# Designing a minibinder against a Streptomycetaceae carrier domain

A methionine stands out at this site on the target, a carrier domain-containing protein from Streptomycetaceae. It belongs to a hydrophobic helical patch, bordered by acidic residues and by a lysine followed by two glycines.

The target sequence: MTFELVKEILTTKGGLAPGPITPDASLAGAGVDSMALVVLSLQLEDRLGLEISEDDLSTAASVGGLAEMISRHAERRV

The starting design, a 69-residue minibinder: GMTEEEARREFERRAREARDAWQERYLAQQAEEGGETPEEVAELIARLERRLAGYIGRLVRAEYERENQ

This is the structural model for those sequences.
């Protein structure tokens, strides 16, 4: 599932603690800062070929919202 | 508002803080797990620094332009 992928990326490459990362957590509450968004964006490009900007990712209200956004982009991939 | 010099200084500070915090945590994690070569870690850091500078630069530029329209 996409949430688990996001959490894996944030913890394994983003350096974030896993406990605060829940679907309902706000980005700030989960510790998702500018660097975490950069890491996420890069990993999505590397692993899935998805081109989602840090700017777009930053608009999500929660980590679950990030996962939904990523899923929508994956459905529209060319 | 913010002058161009203030915006650049703030950009450099925010980028440095974000990179340093992440790098400290990531390197500690790599030492514990031992998963990547020093060269792989250096390459990842370089790619992330470039992307981070770009993202923070866009954020600061937007703030500068909004305040100086």
């Amino acid at each position: 599932m996409t949430f688990e992928l996001v959490k894996e990326i944030l913890t394994t490459k983003g350096g974030l603690a896993p406990g605060p990362i829940t679907p309902d957590a706000s980005l700030a509450g989960a510790g998702v800062d500018s660097m975490a968004l950069v890491v996420l964006s890069l990993q999505l490009e590397d692993r899935l070929g998805l081109e989602i900007s840090e700017d777009d990712l930053s608009t999500a209200a929660s980590v679950g919202g990030l996962a939904e956004m990523i899923s929508r982009h994956a459905e529209r991939r060319v | 508002g913010m002058t161009e010099e203030e915006a650049r200084r703030e950009f450099e500070r925010r980028a440095r803080e974000a990179r340093d915090a992440w790098q400290e945590r990531y390197l500690a994690q790599q030492a514990e797990e031992g998963g990547e070569t020093p060269e792989e870690v250096a390459e990842l850091i370089a790619r992330l620094e470039r992307r981070l500078a770009g993202y923070i630069g866009r954020l600061v530029r937007a703030e500068y332009e909004r305040e100086n329209q």

The binder's first helix lays W22 against target G14, M35 and V39, and its loop residue E36 pairs with target K13. Its second helix covers the hydrophobic patch with L48 and L52, while R47, R51 and R58 reach the target's acidic border. Every structure and binding outcome here is predicted by computation rather than measured. Each candidate is made from the best design so far and compared with it, and its mutations are carried forward only if it does better.

1. Given W22F/L52W, the candidate is expected to fall short of the starting design in binding the target. Binder W22 donates a hydrogen bond to the backbone of target K13, which phenylalanine cannot do. Binder L52 fits against target S34, M35 and V38, where tryptophan may be too large. The candidate cannot be placed reliably on the target, and either mutation could be responsible.

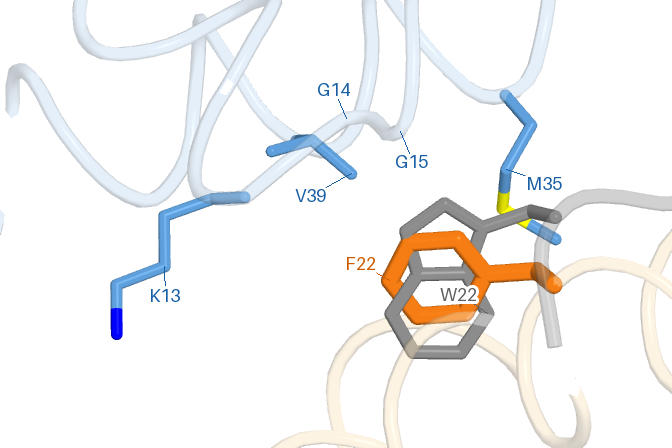
W22F beside target K13, G14, M35 and V39, with the old side chain gray, the new one orange and target residues blue. In every panel, a dashed line is a polar contact in that particular model; the description keeps to bonds found in a majority of the models.

2. With W22I alone, the binder is predicted to bind the target less readily. Isoleucine is hydrophobic, but it has neither a broad ring to cover target G14, M35 and V39 nor a side-chain donor for the K13 backbone. No dependable complex emerges, which suggests that hydrophobicity alone is not enough at this position.

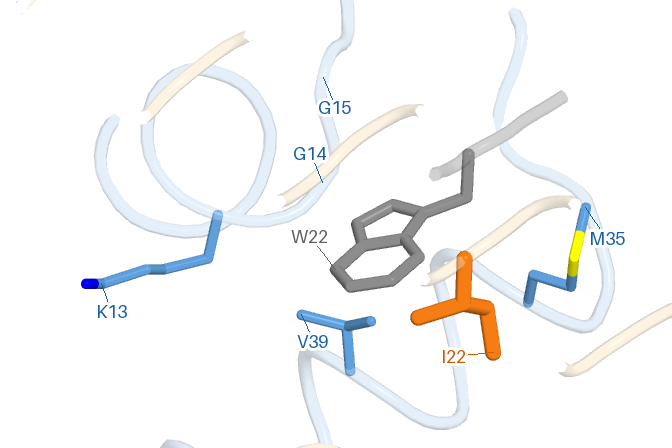
W22I beside target K13, G14, M35 and V39.

3. For binding to the target, W22M/R51K is predicted to be very harmful. Along with the tryptophan, the binder gives up R51, which touches target V38, hydrogen-bonds to S41 and forms salt bridges with E45 and E54. Lysine keeps the charge but probably cannot span those partners as arginine's forked tip does. The binding mode becomes uncertain, and the two effects cannot be separated.

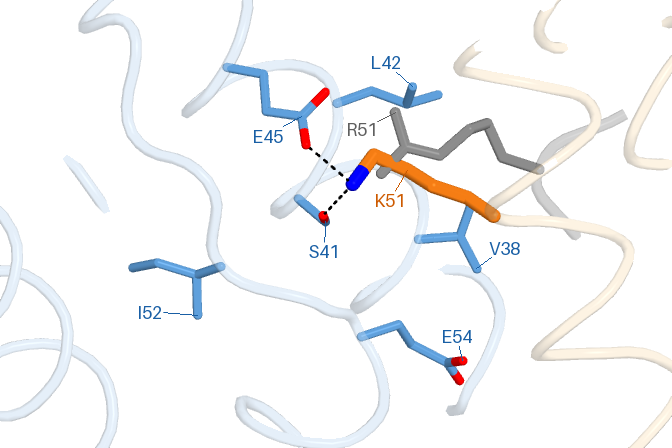
R51K among target V38, S41, E45 and E54.

4. The computed binding outcome for L48W, relative to the best design so far, is a large loss. Binder L48 sits over the middle of the hydrophobic patch, against target M35, V38, V39 and L42. The candidate finds no convincing fit, plausibly because so bulky a ring holds the two proteins apart.

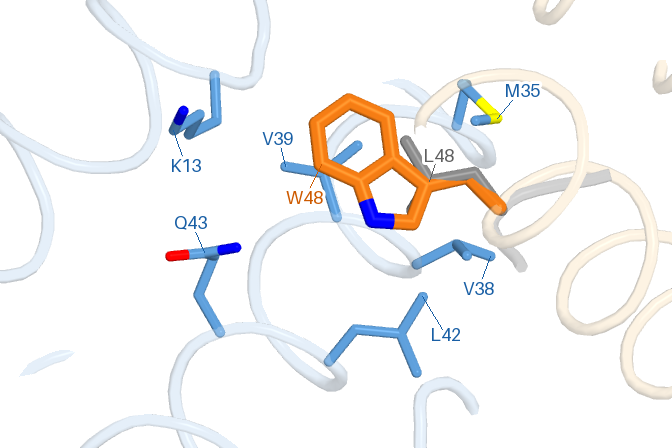
L48W facing target M35, V38, V39 and L42.

5. One would expect the W22E/R58N candidate to bind the target far more weakly than the best design so far. Glutamate brings a charge to where the binder's tryptophan covers target M35 and V39, and asparagine cannot keep the salt bridges from binder R58 to target E54 and D55. Both helices lose a contact residue, and the predicted arrangement is unreliable.

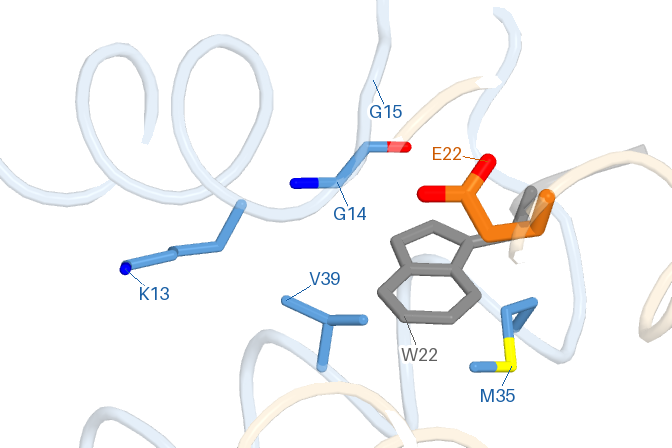
W22E overlaid on the earlier design's pose, near target K13, M35 and V39.

6. Given G54R, the candidate is expected to surpass the best design so far in binding. Neither residue at this second-helix position makes a lasting contact with the target, although binder R58, a turn away, now also rests against target D55. Replacing glycine may steady the helix, and a positive charge may suit the acidic border, but the contacts do not settle the cause. G54R is carried forward.

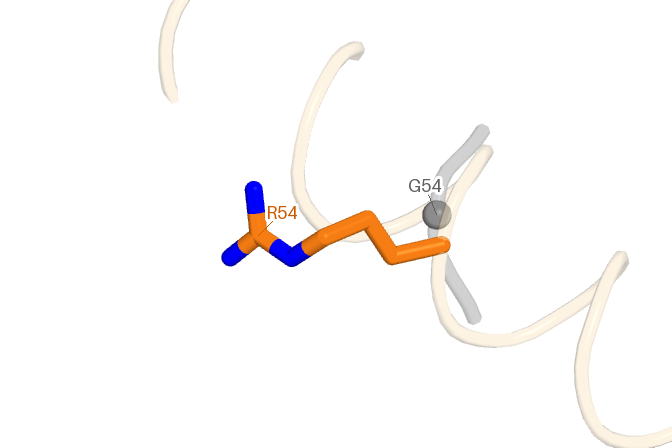
G54R, with no target residue close enough to be drawn.

7. Carrying R47W/L52T, the binder is predicted to bind much less readily. Binder R47 lies along target L42 and pairs with D46, a salt bridge that tryptophan cannot form. Threonine offers less nonpolar surface than binder L52 does to target M35 and V38. Either loss could explain why no clear docking is found.

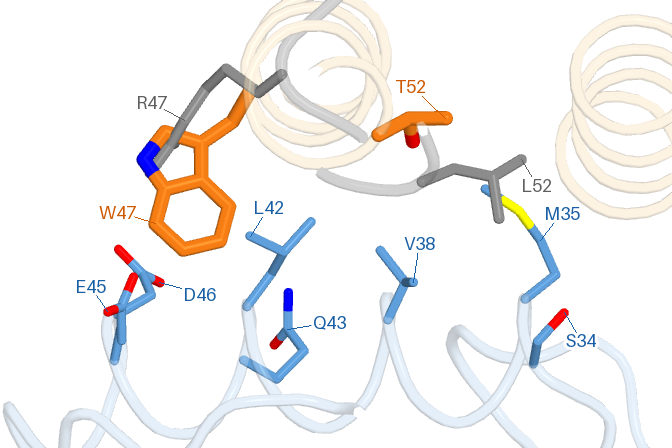
R47W and L52T with target M35, V38, L42 and D46.

8. For binding, R25I/Y55L/R58T is modelled as very harmful. The mutations remove the binder side chains that hydrogen-bond to the backbone of target G15, spread a ring across target S34, L37, V38, E54 and D55, and offer a positive charge to those two acids. With so much changed and no trustworthy complex, no single mutation can be blamed.

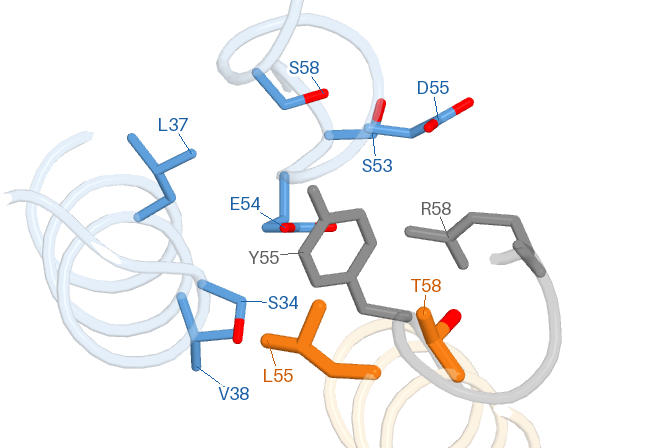
Y55L and R58T with target S34, L37, V38, E54 and D55.

9. The predicted binding outcome for R51N is a loss. The short, neutral asparagine keeps contact with target L42 but gives up V38, the hydrogen bond to S41 and the salt bridges with E45 and E54. Binder L48 also slips away from target V38, V39 and L42, and new contacts from binder L44 and Y55 do not compensate. Arginine's reach and charge therefore appear to matter here.

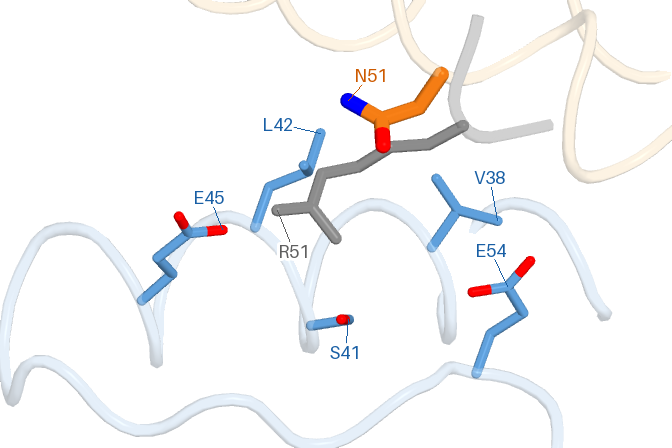
R51N among target S41, L42, E45 and E54.

10. One would expect the Y26M candidate to bind far more weakly than the best design so far. Binder Y26, in the first helix, only grazes target K13, and methionine actually makes firmer contact there. Elsewhere, binder R25 trades its hydrogen bond to the target G15 backbone for a salt bridge with target D33, R51 leaves target V38, and Y55 leaves target L37. The local contact does not explain the loss, so the tyrosine may help set the binder's overall position.

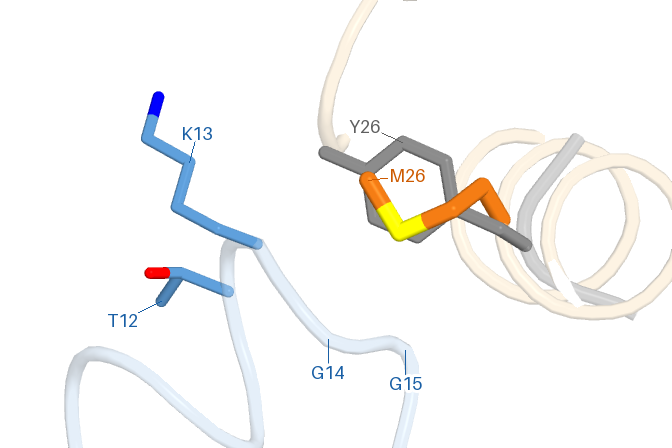
Y26M near target T12, K13 and G14, with the old binder overlaid on the new pose.

11. Given R19H/L48E/Y55V, the candidate is expected to fall far short of the best design so far. Binder R19 touches target M35, L48 covers the hydrophobic patch, and Y55 spans its edge. Burying a glutamate among nonpolar residues is probably costly, as is shrinking a ring to valine, but the placement is too uncertain to confirm either idea.

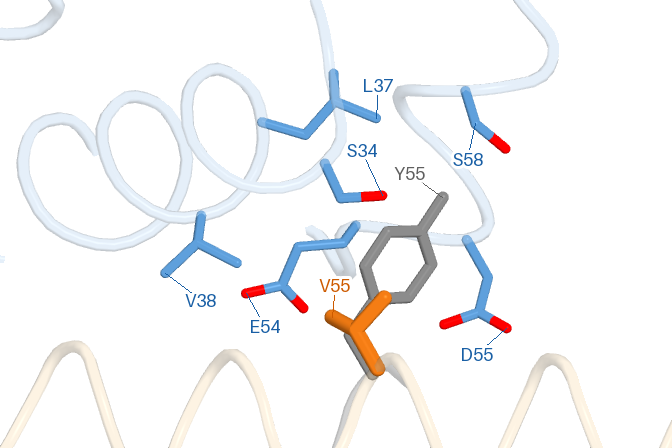
Y55V overlaid on the earlier design's pose, near target S34, V38, E54 and D55.

12. With A18L/L48A, the binder is predicted to bind the target more readily. In the first helix, L18 settles against target D33, which alanine scarcely reaches. In the second, A48 only skims target M35, V38 and L42. Binder Q29 gains contact with target T12 and R51 adds packing against target E54, while Y55 loses target L37. A small central residue may let the helices seat differently, though neither mutation is tested alone. Both are carried forward.

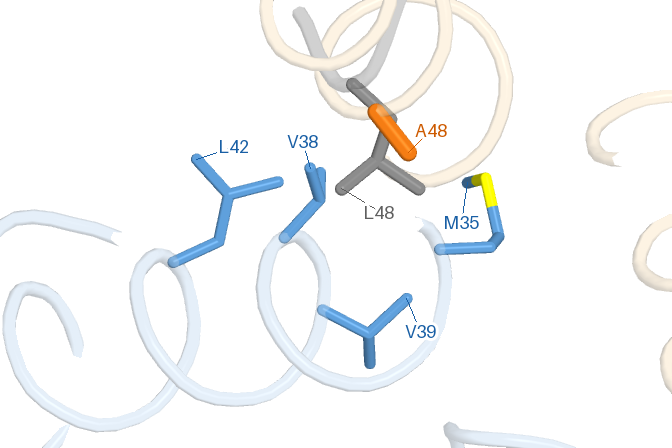
L48A facing target M35, V38, V39 and L42.

13. For binding, L18V/E36K/R51P is predicted to be severely harmful. Valine shortens the side chain that meets target D33, and lysine puts a like charge opposite target K13. Proline removes the binder's links to target S41, E45 and E54 and probably distorts the second helix. Any of these could contribute to the lack of a well-defined complex.

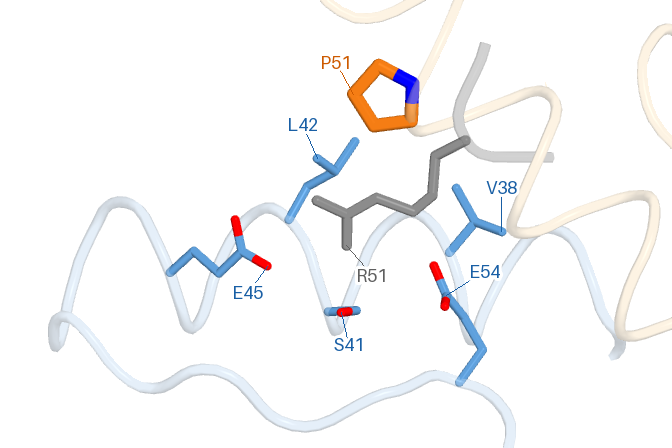
R51P overlaid on the earlier design's pose, near target S41, E45 and E54.

14. The computed binding outcome for R25K/Q30M/E36W is a large loss. All three binder positions face the target segment around K13: R25 bonds to its G15 backbone, Q30 brushes its T12, and E36 pairs with K13 itself. Tryptophan cannot keep that salt bridge, and lysine may not reproduce the backbone bond. The new contacts cannot be read with confidence.

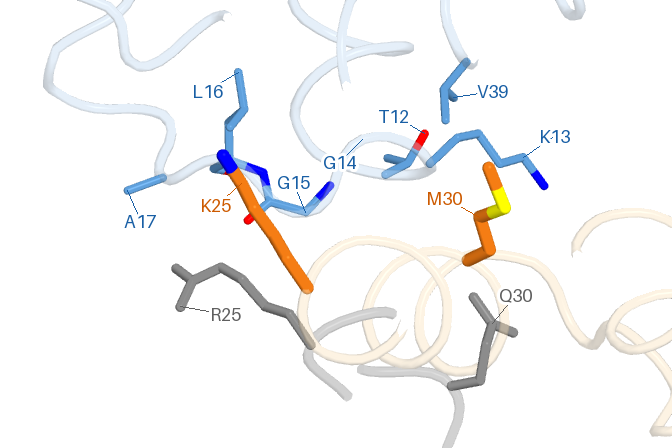
R25K and Q30M overlaid on the earlier design's pose, near target T12, K13 and G15.

15. One would expect the W22N/A48Q candidate to bind much more weakly. Both mutations put polar amides where the binder faces target M35 and its nonpolar neighbours. Asparagine can donate a hydrogen bond but lacks tryptophan's reach and surface, while glutamine may crowd the space that alanine leaves. No reliable binding mode is found.

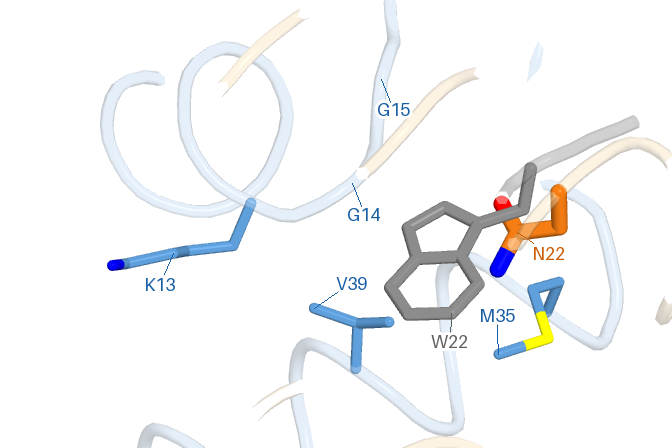
W22N overlaid on the earlier design's pose, near target K13, G14, M35 and V39.

16. Given Y55F/I56R, the candidate is expected to bind far less well than the best design so far. Binder Y55 lies against target S34, V38, E54 and D55, and I56 just reaches S34. Neither replacement holds a contact, and binder L52 also loses target S34, M35 and V38. This stretch of helix seems to lift away, whether through the missing hydroxyl, the new arginine or both.

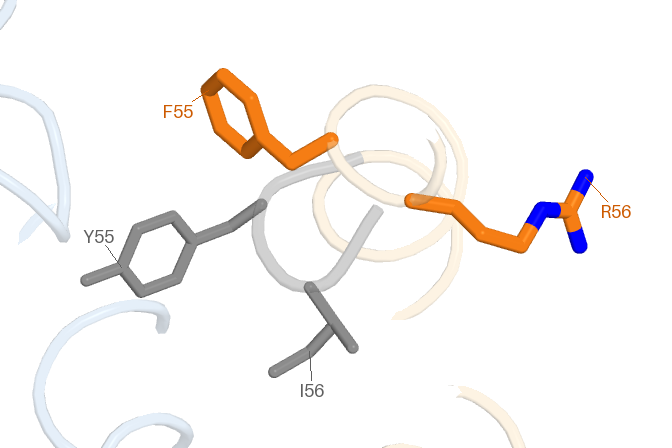
Y55F and I56R, with the old binder overlaid on the new pose and no target residue close enough to be drawn.

17. Bearing L44D/A48K, the binder is predicted to bind far less readily. Binder L44, in the second helix, rests against target K13, and A48 faces the hydrophobic patch. Aspartate might in principle pair with that lysine, but no credible complex forms. The cost of stripping water from the new charges is a likely reason.

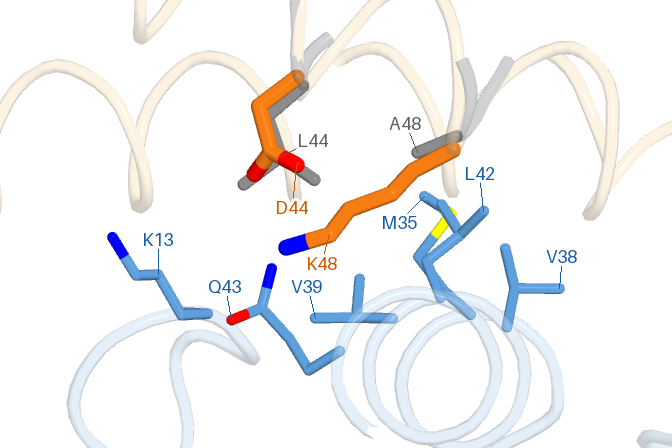
L44D and A48K overlaid on the earlier design's pose, near target K13, M35, V39 and L42.

18. For binding, L44F/V60A is predicted to be beneficial. Binder F44 keeps the contact with target K13 and extends to L42 and Q43, whereas position 60, farther along the helix, has no consistent contact before or after. The ring's added coverage is a plausible explanation, although the two mutations are not separated. Both are carried forward.

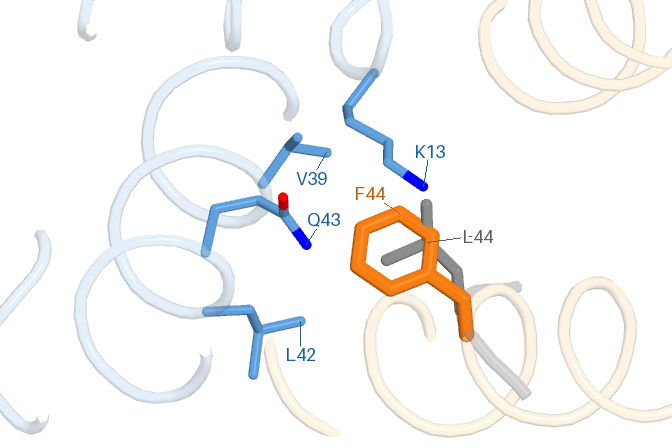
L44F among target K13, V39, L42 and Q43.

19. The predicted binding outcome for E4L/Q29R/E63K is a gain. Binder R29 makes the same hydrogen bond to the target T11 backbone as glutamine, and positions 4 and 63 hold no regular contact in either design. The contacts thus leave the gain unexplained, though each mutation makes the binder more positive, which may suit an acidic target. All three are kept.

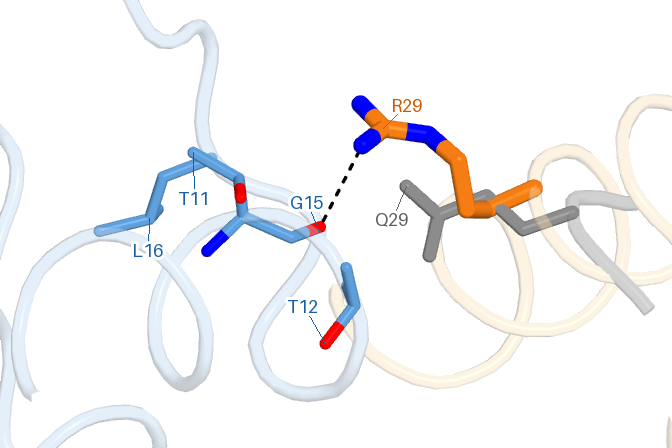
Q29R beside target T11, T12, G15 and L16.

Candidate 19 is the best design overall, combining E4L/A18L/Q29R/L44F/L48A/G54R/V60A/E63K. It is predicted to bind far better than the starting design, and its interface is modelled with confidence.

The final sequence: GMTLEEARREFERRARELRDAWQERYLARQAEEGGETPEEVAEFIARAERRLARYIGRLARAKYERENQ

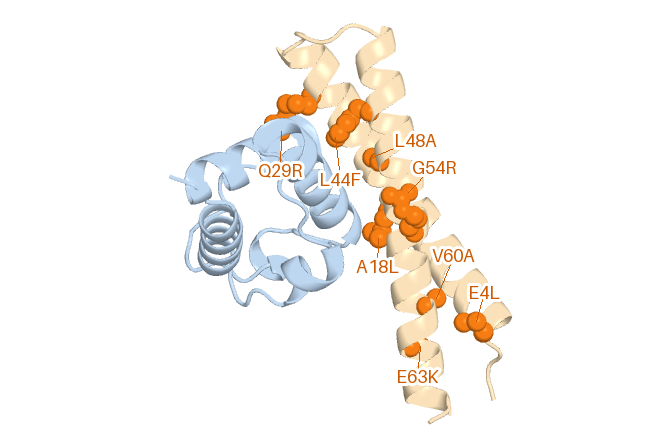
The whole final complex, with the target pale blue, the binder pale orange and side chains that differ from the start as orange spheres.

On the binder's first helix, the predictions favor tryptophan at 22, which both covers target M35 and V39 and bonds to the K13 backbone, and tyrosine over methionine at 26. The best design also has binder L18 against target D33, R25 and R29 donating hydrogen bonds to the target backbone, and the loop's acidic E36 opposite target K13, although none of these is tested alone.

On the second helix, they favor a long, positive arginine at 51 for target S41, E45 and E54. With less direct support, they also favor binder R47 and R58 along the acidic border, phenylalanine at 44 between target K13 and L42, leucine at 52 on target M35 and V38, and tyrosine at 55 at the edge of the patch. Binder position 48 does best as a small nonpolar residue, at least alongside L18. Away from the contacts, arginine is preferred to glycine at 54, and extra positive charge may help.

The predictions argue against a bulky ring at binder position 48 and against giving up W22, Y26 or R51. Judging from combined mutations, they also disfavor charged or polar side chains over the hydrophobic patch and the removal of the salt bridges around it.